The target was a tail fiber protein from a phage of Nocardiaceae, possibly a single domain of it, and the design was a 74-residue minibinder.

Target sequence: MAIATTGLKNTMCDAYKGAGTWLSLHTSSPGSTGANEATGGSPAYARKQTTWGTSSGGAVTGTSVTFDVAAGTYTHWGLWTASSGGTYLDGGALSASQSPGAQSQIVAPITYTQT

Starting binder sequence: DYVYNYGAPGIFPILLYALLKALGYSEDDYTYIRPVEVEEDDDYSSVLFEVFLKDGSRLYIYIRKDKGKIEIEV

Computed backbone of the complex, before any changes:
Amino acid sequence: MAIATTGLKNTMCDAYKGAGTWLSLHTSSPGSTGANEATGGSPAYARKQTTWGTSSGGAVTGTSVTFDVAAGTYTHWGLWTASSGGTYLDGGALSASQSPGAQSQIVAPITYTQT
Amino acid sequence: DYVYNYGAPGIFPILLYALLKALGYSEDDYTYIRPVEVEEDDDYSSVLFEVFLKDGSRLYIYIRKDKGKIEIEV
Repeated sequence: MAIATTGLKNTMCDAYKGAGTWLSLHTSSPGSTGANEATGGSPAYARKQTTWGTSSGGAVTGTSVTFDVAAGTYTHWGLWTASSGGTYLDGGALSASQSPGAQSQIVAPITYTQT
Repeated sequence: DYVYNYGAPGIFPILLYALLKALGYSEDDYTYIRPVEVEEDDDYSSVLFEVFLKDGSRLYIYIRKDKGKIEIEV
């Protein structure tokens, strides 16, 4: 049986947003462990913290974050429990790969939808 | 070798426990939980969780991530 009510879907969104607030960028799929995280740059790459909004309609959105990145190709995002180390929670492909030719900034949104 | 590769996303147990709480179960209501049917591939993970209740009954909760979407079935 699938989850049927918006109330239950919002409860699941609350659990997702409560699990972690630290976003990462990756040069290829993070797999199940958070592999291939970005490195380097000046300013140096670091994970960025989103602020989650209210769960509503079976979805929740965090504020967009801005990463500083070296030249390279960035294809995926990740979600973590901490600004460094911690537990890899979830991830996915960016809406489009980003391939800056020099040090740049990448803006990434995050949305979770429960189905 | 998928049998020994339980690379399910770390979010799956968090969602599982939140669902059990939302369904009215506390940690005093179940004795243990184990993954039974596990699949893993690029951008795909699925786990069927078997929840052993203290009254001798069992719950089966399916959590699947496919192409960035997480689906849950009870």

The site comprised a helical face of the target (Leu8 to Ala19), the strand carrying Leu89 and Asp90, the Ser32 loop and both chain ends. All structures and binding effects described here were computed, not measured.

The binder's first helix laid Ile11, Ile14, Leu15, Ala18 and Leu19 against the helical face. Its third strand presented Lys65 to target Asp90, and its fourth strand, residues 70 to 74, met the target's termini. Each variant was compared with its parent, the best design up to that point.

Scoring of I14F+I72W+E73I placed the predicted complex far below the parent. Binder Phe14 added contact with target Leu89, but the pose shifted. Position 72 left target Ile3 for Gln98 and Ile106, while binder Ile73 paired with target Val107. Tryptophan may have been too bulky for the original seat, though the replacements were not tested separately.

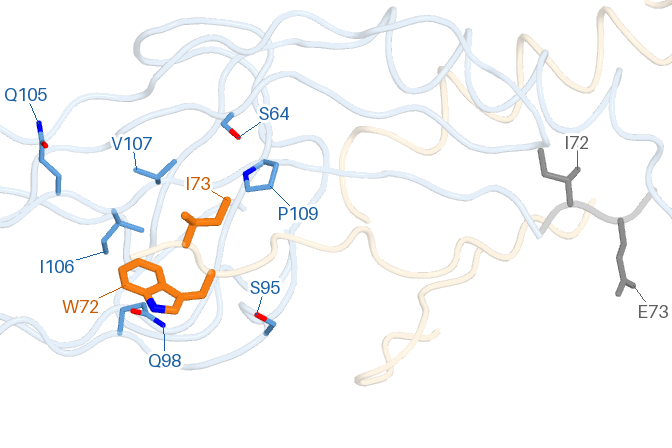
I72W+E73I near target Gln98, Ile106 and Val107, with the old binder laid onto the new pose, old side chains gray, new ones orange and target residues blue. Each close-up shows one of several predicted models, with close polar atoms joined by dashes; the text follows the consensus of the predictions, so the two can differ.

I14V+E71R likely left complex formation unaffected. The shorter Val14 of the binder touched target Ala15 as well as Ala19, and binder Arg71 rested against target Thr115. Binder Ile72 also gained a backbone hydrogen bond with target Ile3. These additions brought no clear gain, and the parent was kept.

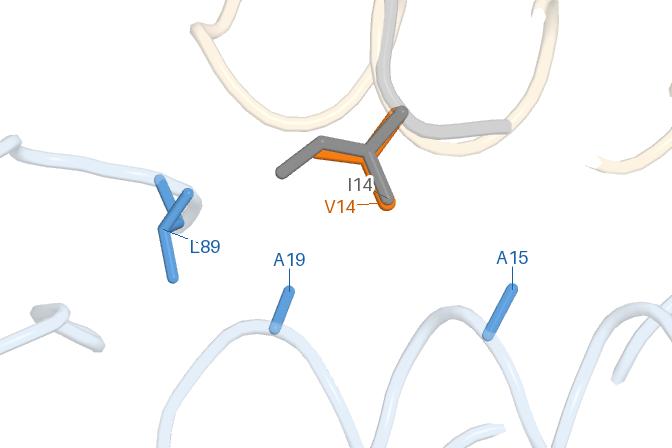
I14V with target Ala15, Ala19 and Leu89.

Following G7S+I14M+I72H, the modelled complex was much less stable. Binder Ser7 lost the backbone hydrogen bond that glycine had made to target Ser32, while Met14 still met target Ala19. Binder His72 abandoned target Ile3 for Gln98 in a shifted pose, suggesting that a polar ring was a poor partner for that hydrophobic side chain.

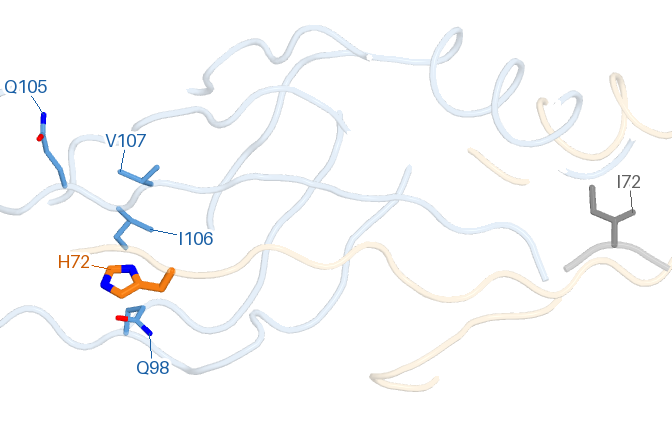
I72H near target Gln98 and Ile106, with the old binder laid onto the new pose.

With Y17L+L19M+D66V, predicted binding was preserved, and the parent stayed. Binder positions 17 and 66 had no lasting contact before or after. The flexible, nonpolar Met19 kept leucine's contacts with target Leu8 and Met12 and also reached Ile3.

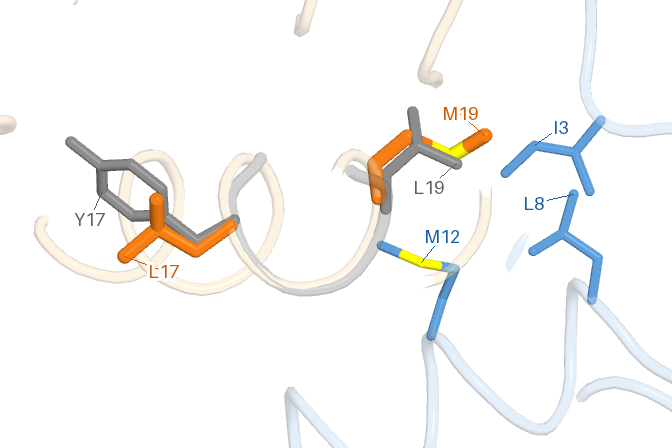
L19M+Y17L with target Ile3, Leu8 and Met12.

Scoring of A22H+E40Y+I72E put the modelled complex well beneath the parent. Binder His22 gained contact with target Leu8, and Tyr40 only grazed the target. The pose moved again, with binder Glu72 hydrogen bonding to target Ser95, Ala96 and Gln98. A carboxylate is costly to bury against a residue like target Ile3, which may explain the move.

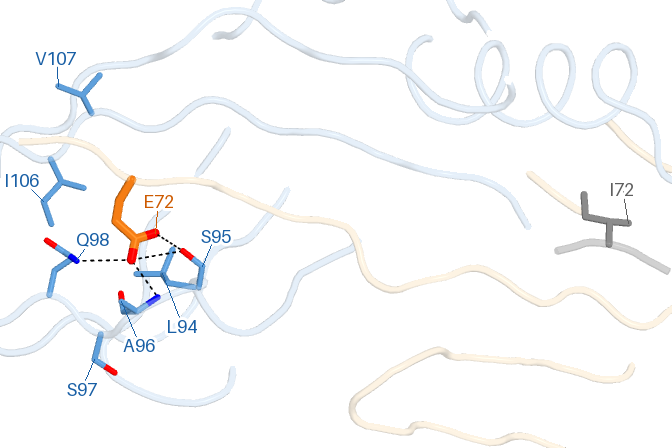
I72E near target Ser95, Ala96 and Gln98, with the old binder laid onto the new pose.

I14V+E71S was predicted to favor complex formation, and it became the parent. Binder Val14 again spanned target Ala15 and Ala19, Ile72 bonded to the backbone of target Ile3, and Glu73 lay against target Ala2. The same gains had appeared with I14V+E71R, so the difference between the two variants lay at position 71. Serine only brushed target Gln114 and Thr115, and the contacts did not explain its advantage over arginine.

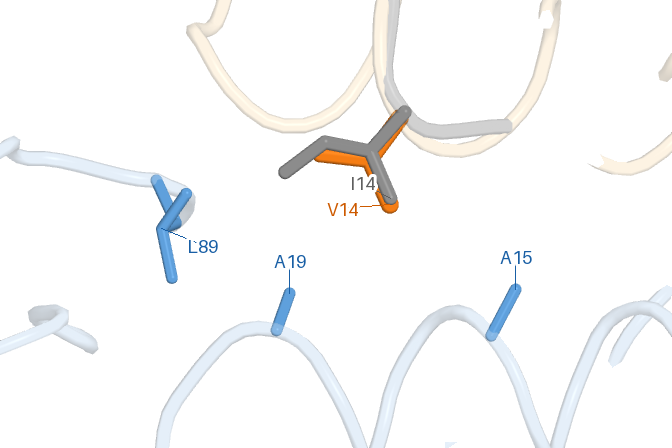
I14V beside target Ala15, Ala19 and Leu89.

Following E40L+I70K+I72M, the predicted stability of the complex fell sharply. Binder Leu40 met target Ser32, but Lys70 lost the backbone bonds to target Gln114 and Thr115. In the shifted pose, binder Met72 traded target Ile3 for Phe67, Trp77, Leu94 and Ala108. Isoleucine branches near the backbone and favors strands, so losing two may have loosened this edge.

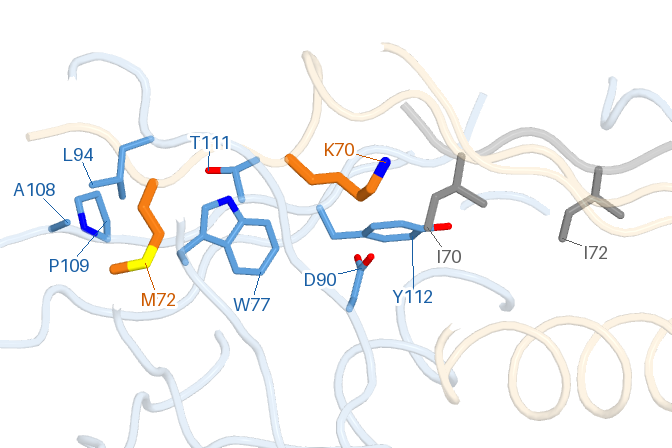
I72M+I70K near target Trp77, Leu94, Ala108 and Tyr112, with the old binder laid onto the new pose.

In the A8H+L15W variant, predicted binding was greatly diminished. Binder His8, like alanine, hardly reached target Ser32. Binder Trp15 kept target Met12 and added Tyr16 and Tyr112, yet the fourth strand lost its backbone bonds to target Met1 and Ile3. The large ring may have crowded the interface at the strand's expense.

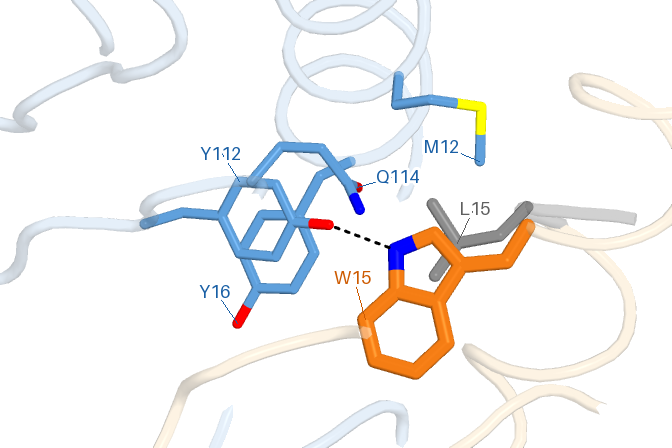
L15W with target Met12, Tyr16 and Tyr112.

Scoring of R64E+K67M left the modelled complex level with the parent, which was retained. Neither binder position made lasting contact in either form, consistent with the tolerance of a charge reversal at one and a lost charge at the other.

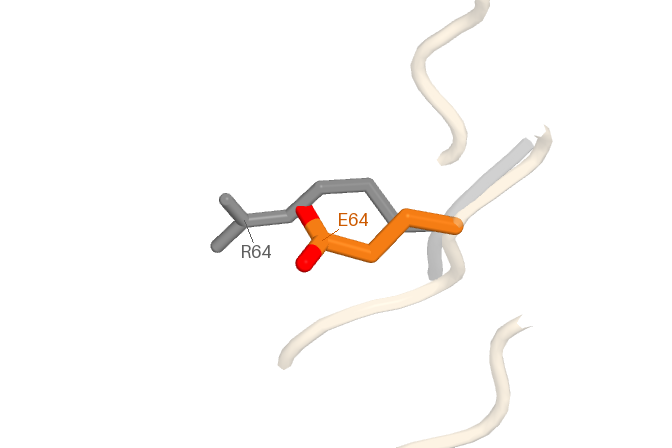
R64E, with no target residue close enough to be drawn.

E40D+S71M+E73R likely disfavored complex formation. Binder Asp40 gained a hydrogen bond to the backbone of target Ser32, and Met71 remained at the margin. Binder Arg73 largely lost glutamate's contact with target Met1 and Ala2, perhaps because a positive charge sits poorly near an amino terminus. Binder Leu19 also let go of target Leu8.

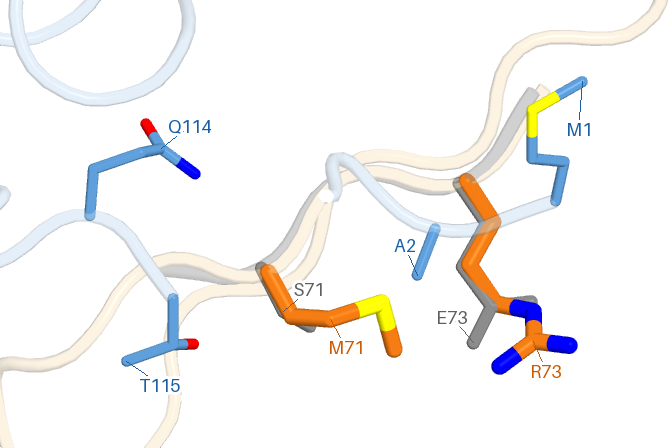
E73R+S71M with target Met1, Ala2, Gln114 and Thr115.

Following K65Q+I70T+E73D, the complex was computed to be far less stable. Binder Gln65 hydrogen bonded to target Tyr112 but, being neutral, could not keep the salt bridge to Asp90. The pose shifted, taking binder Thr70 from target Tyr112 to Trp77 and Ser95, and Asp73 away from target Met1 and Ala2. Several anchors went together, so no single replacement could be blamed.

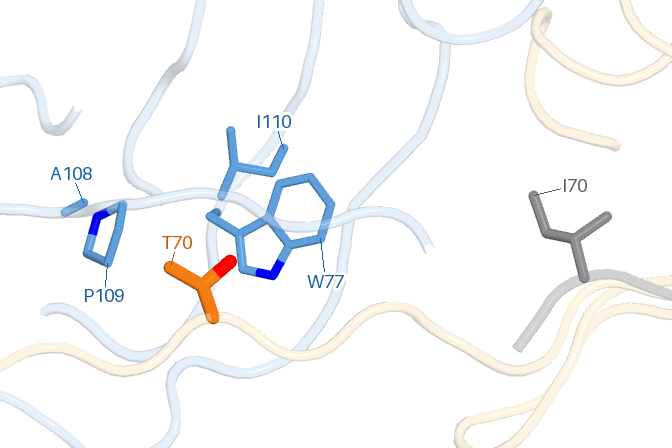
I70T near target Trp77, Ala108 and Ile110, with the old binder laid onto the new pose.

With L15A+A22V+E73T, expected binding was severely reduced. Binder Val22 gained contact with target Leu8 and Thr11, but Ala15 scarcely reached target Met12 and Thr73 lost the target's amino terminus. Trimming leucine to a methyl group probably left a gap in the hydrophobic center of the interface.

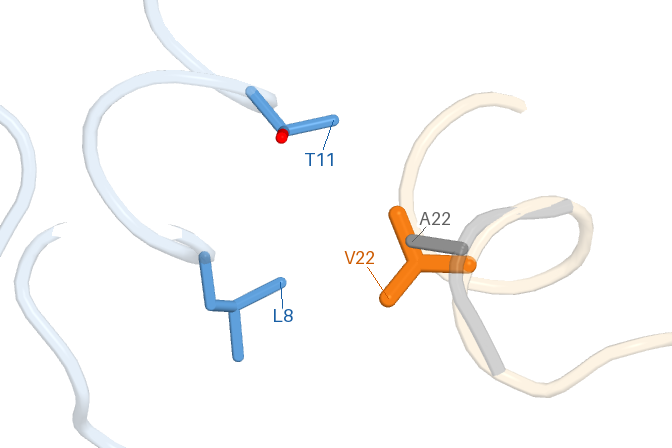
A22V with target Leu8 and Thr11.

Scoring of G10A+P35A gave a predicted complex on a par with the parent, and neither replacement was adopted. Binder Ala10 kept glycine's backbone hydrogen bond with target Leu89, and position 35 stayed out of contact. One backbone bond from binder Ile70 to target Thr115 disappeared without evident cost.

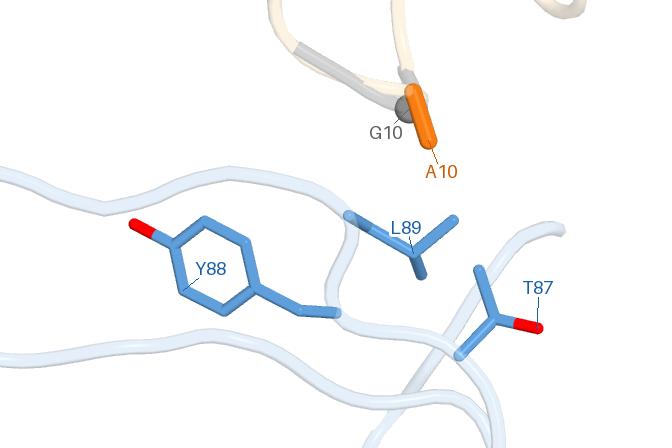
G10A with target Thr87, Tyr88 and Leu89.

G10A+L19M likely made little difference to complex formation, so the parent stood. Binder Ala10 now packed against target Leu89, and Met19 again reached target Ile3. The loss of the backbone bond between binder Ile72 and target Ile3 may have offset these gains.

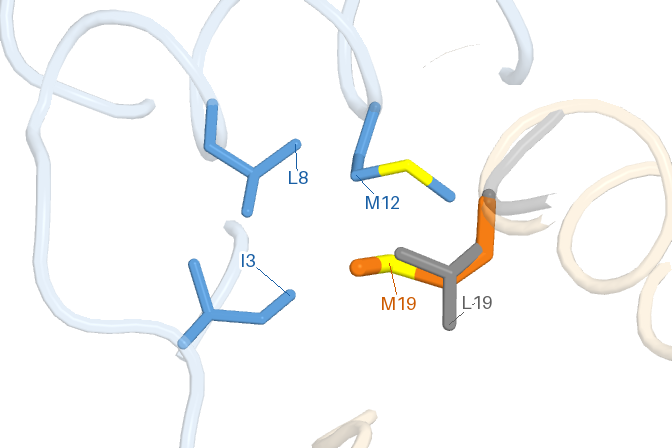
L19M with target Ile3, Leu8 and Met12.

Following N5S+R64E, the modelled complex was about equally stable, and the parent was unchanged. Both binder positions, one in a loop and one on the third strand, remained without steady target contact.

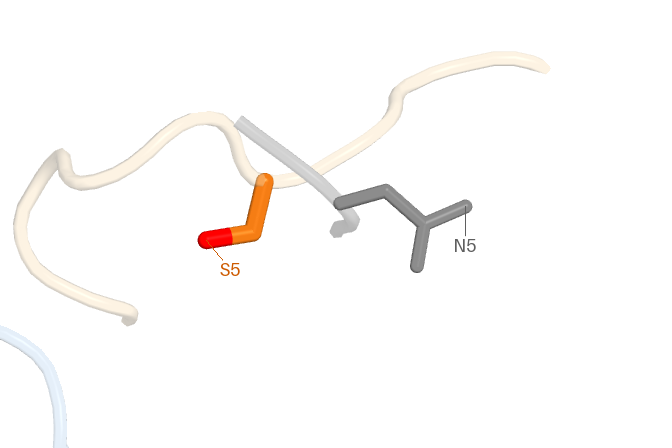
N5S, with no target residue near enough to be drawn.

In the N5A+A8V+G10A variant, predicted binding was enhanced, making it the new parent. Binder Ala10 exchanged the backbone bond with target Leu89 for nonpolar contact, and binder Ile72 gained target Gln114. Neither Ala5 nor Val8 of the binder held a lasting contact. G10A had brought no gain in two other combinations, so these loop replacements may have helped shape the approach to the helix, but none was isolated.

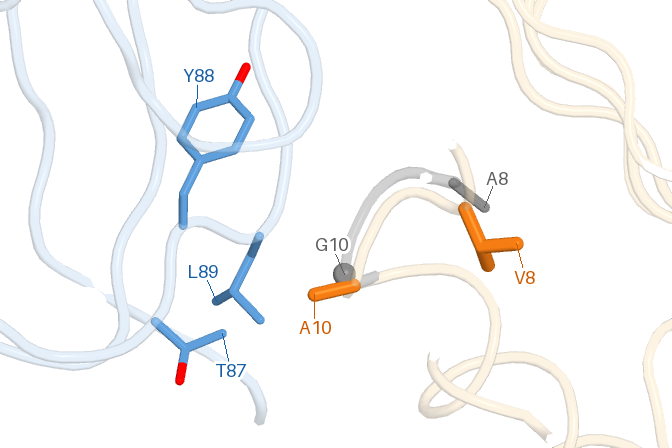
G10A+A8V with target Thr87, Tyr88 and Leu89.

Scoring of L19I+D42E+K65N ranked the predicted complex far behind the parent. Binder Ile19 kept target Leu8 and Met12, and position 42 stayed out of contact. The short, neutral Asn65 lost both the salt bridge to target Asp90 and the hydrogen bond to the Gly91 backbone. That seemed the likeliest cause, in line with the variant carrying K65Q.

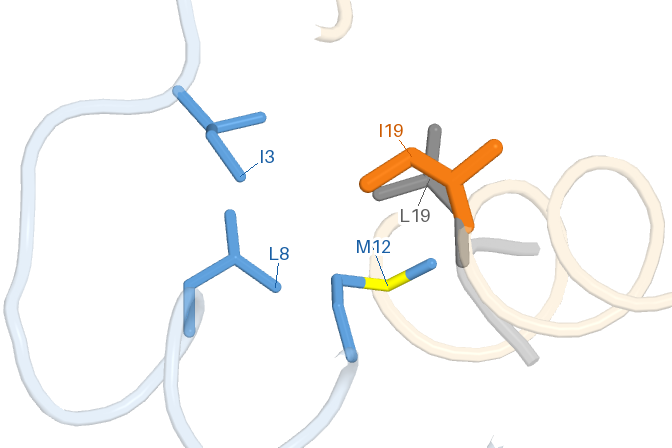
L19I with target Ile3, Leu8 and Met12.

A18V+L19M was expected to disfavor complex formation. Binder Val18 added target Ala15 to its contact with Met12, and Met19 reached target Ile3. However, binder Val14 lost target Ala19, and Ile72 lost its backbone bond to target Ile3. Since L19M had been tolerated in earlier variants, valine's extra bulk between the helices was the more likely problem.

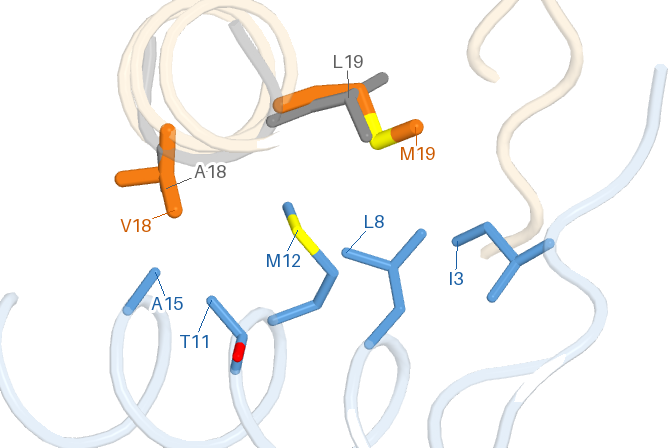
L19M+A18V with target Ile3, Leu8, Met12 and Ala15.

Following A18D+E40M, the modelled complex was much less stable. Binder Met40 made no lasting contact. Binder Asp18 touched target Ala15 instead of Met12, and Val14 again lost target Ala19. A charge on this nonpolar face probably disturbed the fit of the helices.

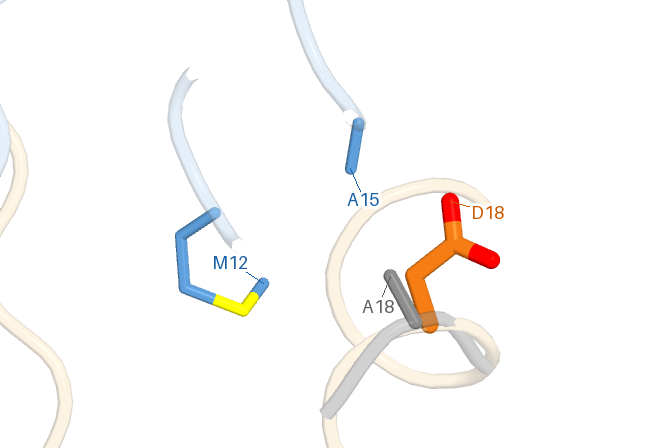
A18D with target Met12 and Ala15.

The best design overall carried N5A+A8V+G10A+I14V+E71S. It was predicted to bind better than the starting design, and its interface was modelled with confidence.

Final binder sequence: DYVYAYGVPAIFPVLLYALLKALGYSEDDYTYIRPVEVEEDDDYSSVLFEVFLKDGSRLYIYIRKDKGKISIEV

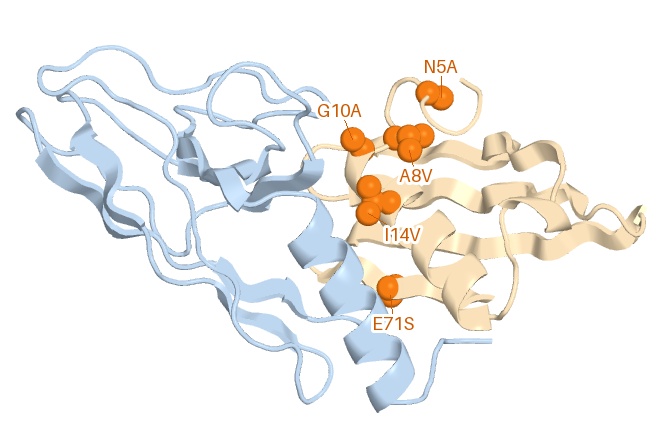
The whole final complex, with the target pale blue, the binder pale orange and the side chains that differ from the start as orange spheres.

The predictions favored a binder helix with closely fitted nonpolar side chains: Ala10 and Ile11 at target Leu89, Val14 across target Ala15 and Ala19, Leu15 and Ala18 on target Met12, and leucine or methionine at 19 against target Leu8 and Met12. They also favored a long, positive side chain, binder Lys65, opposite target Asp90. On the fourth strand, they favored Ile70 against target Tyr112, a small Ser71, Ile72 against target Ile3, and Glu73 and Val74 along the target's amino terminus, with backbone hydrogen bonds to both ends of the target chain.

Since replacements always came in groups, the things to avoid were inferences. Every variant that replaced binder Ile70 or Ile72 shifted the pose and was predicted to bind far worse. The predictions also went against variants with a neutral residue at 65, tryptophan or alanine at 15, a larger or charged residue at 18, or any tested substitute for Glu73. Extra contacts rarely paid when they displaced those already holding the helix and strand in place.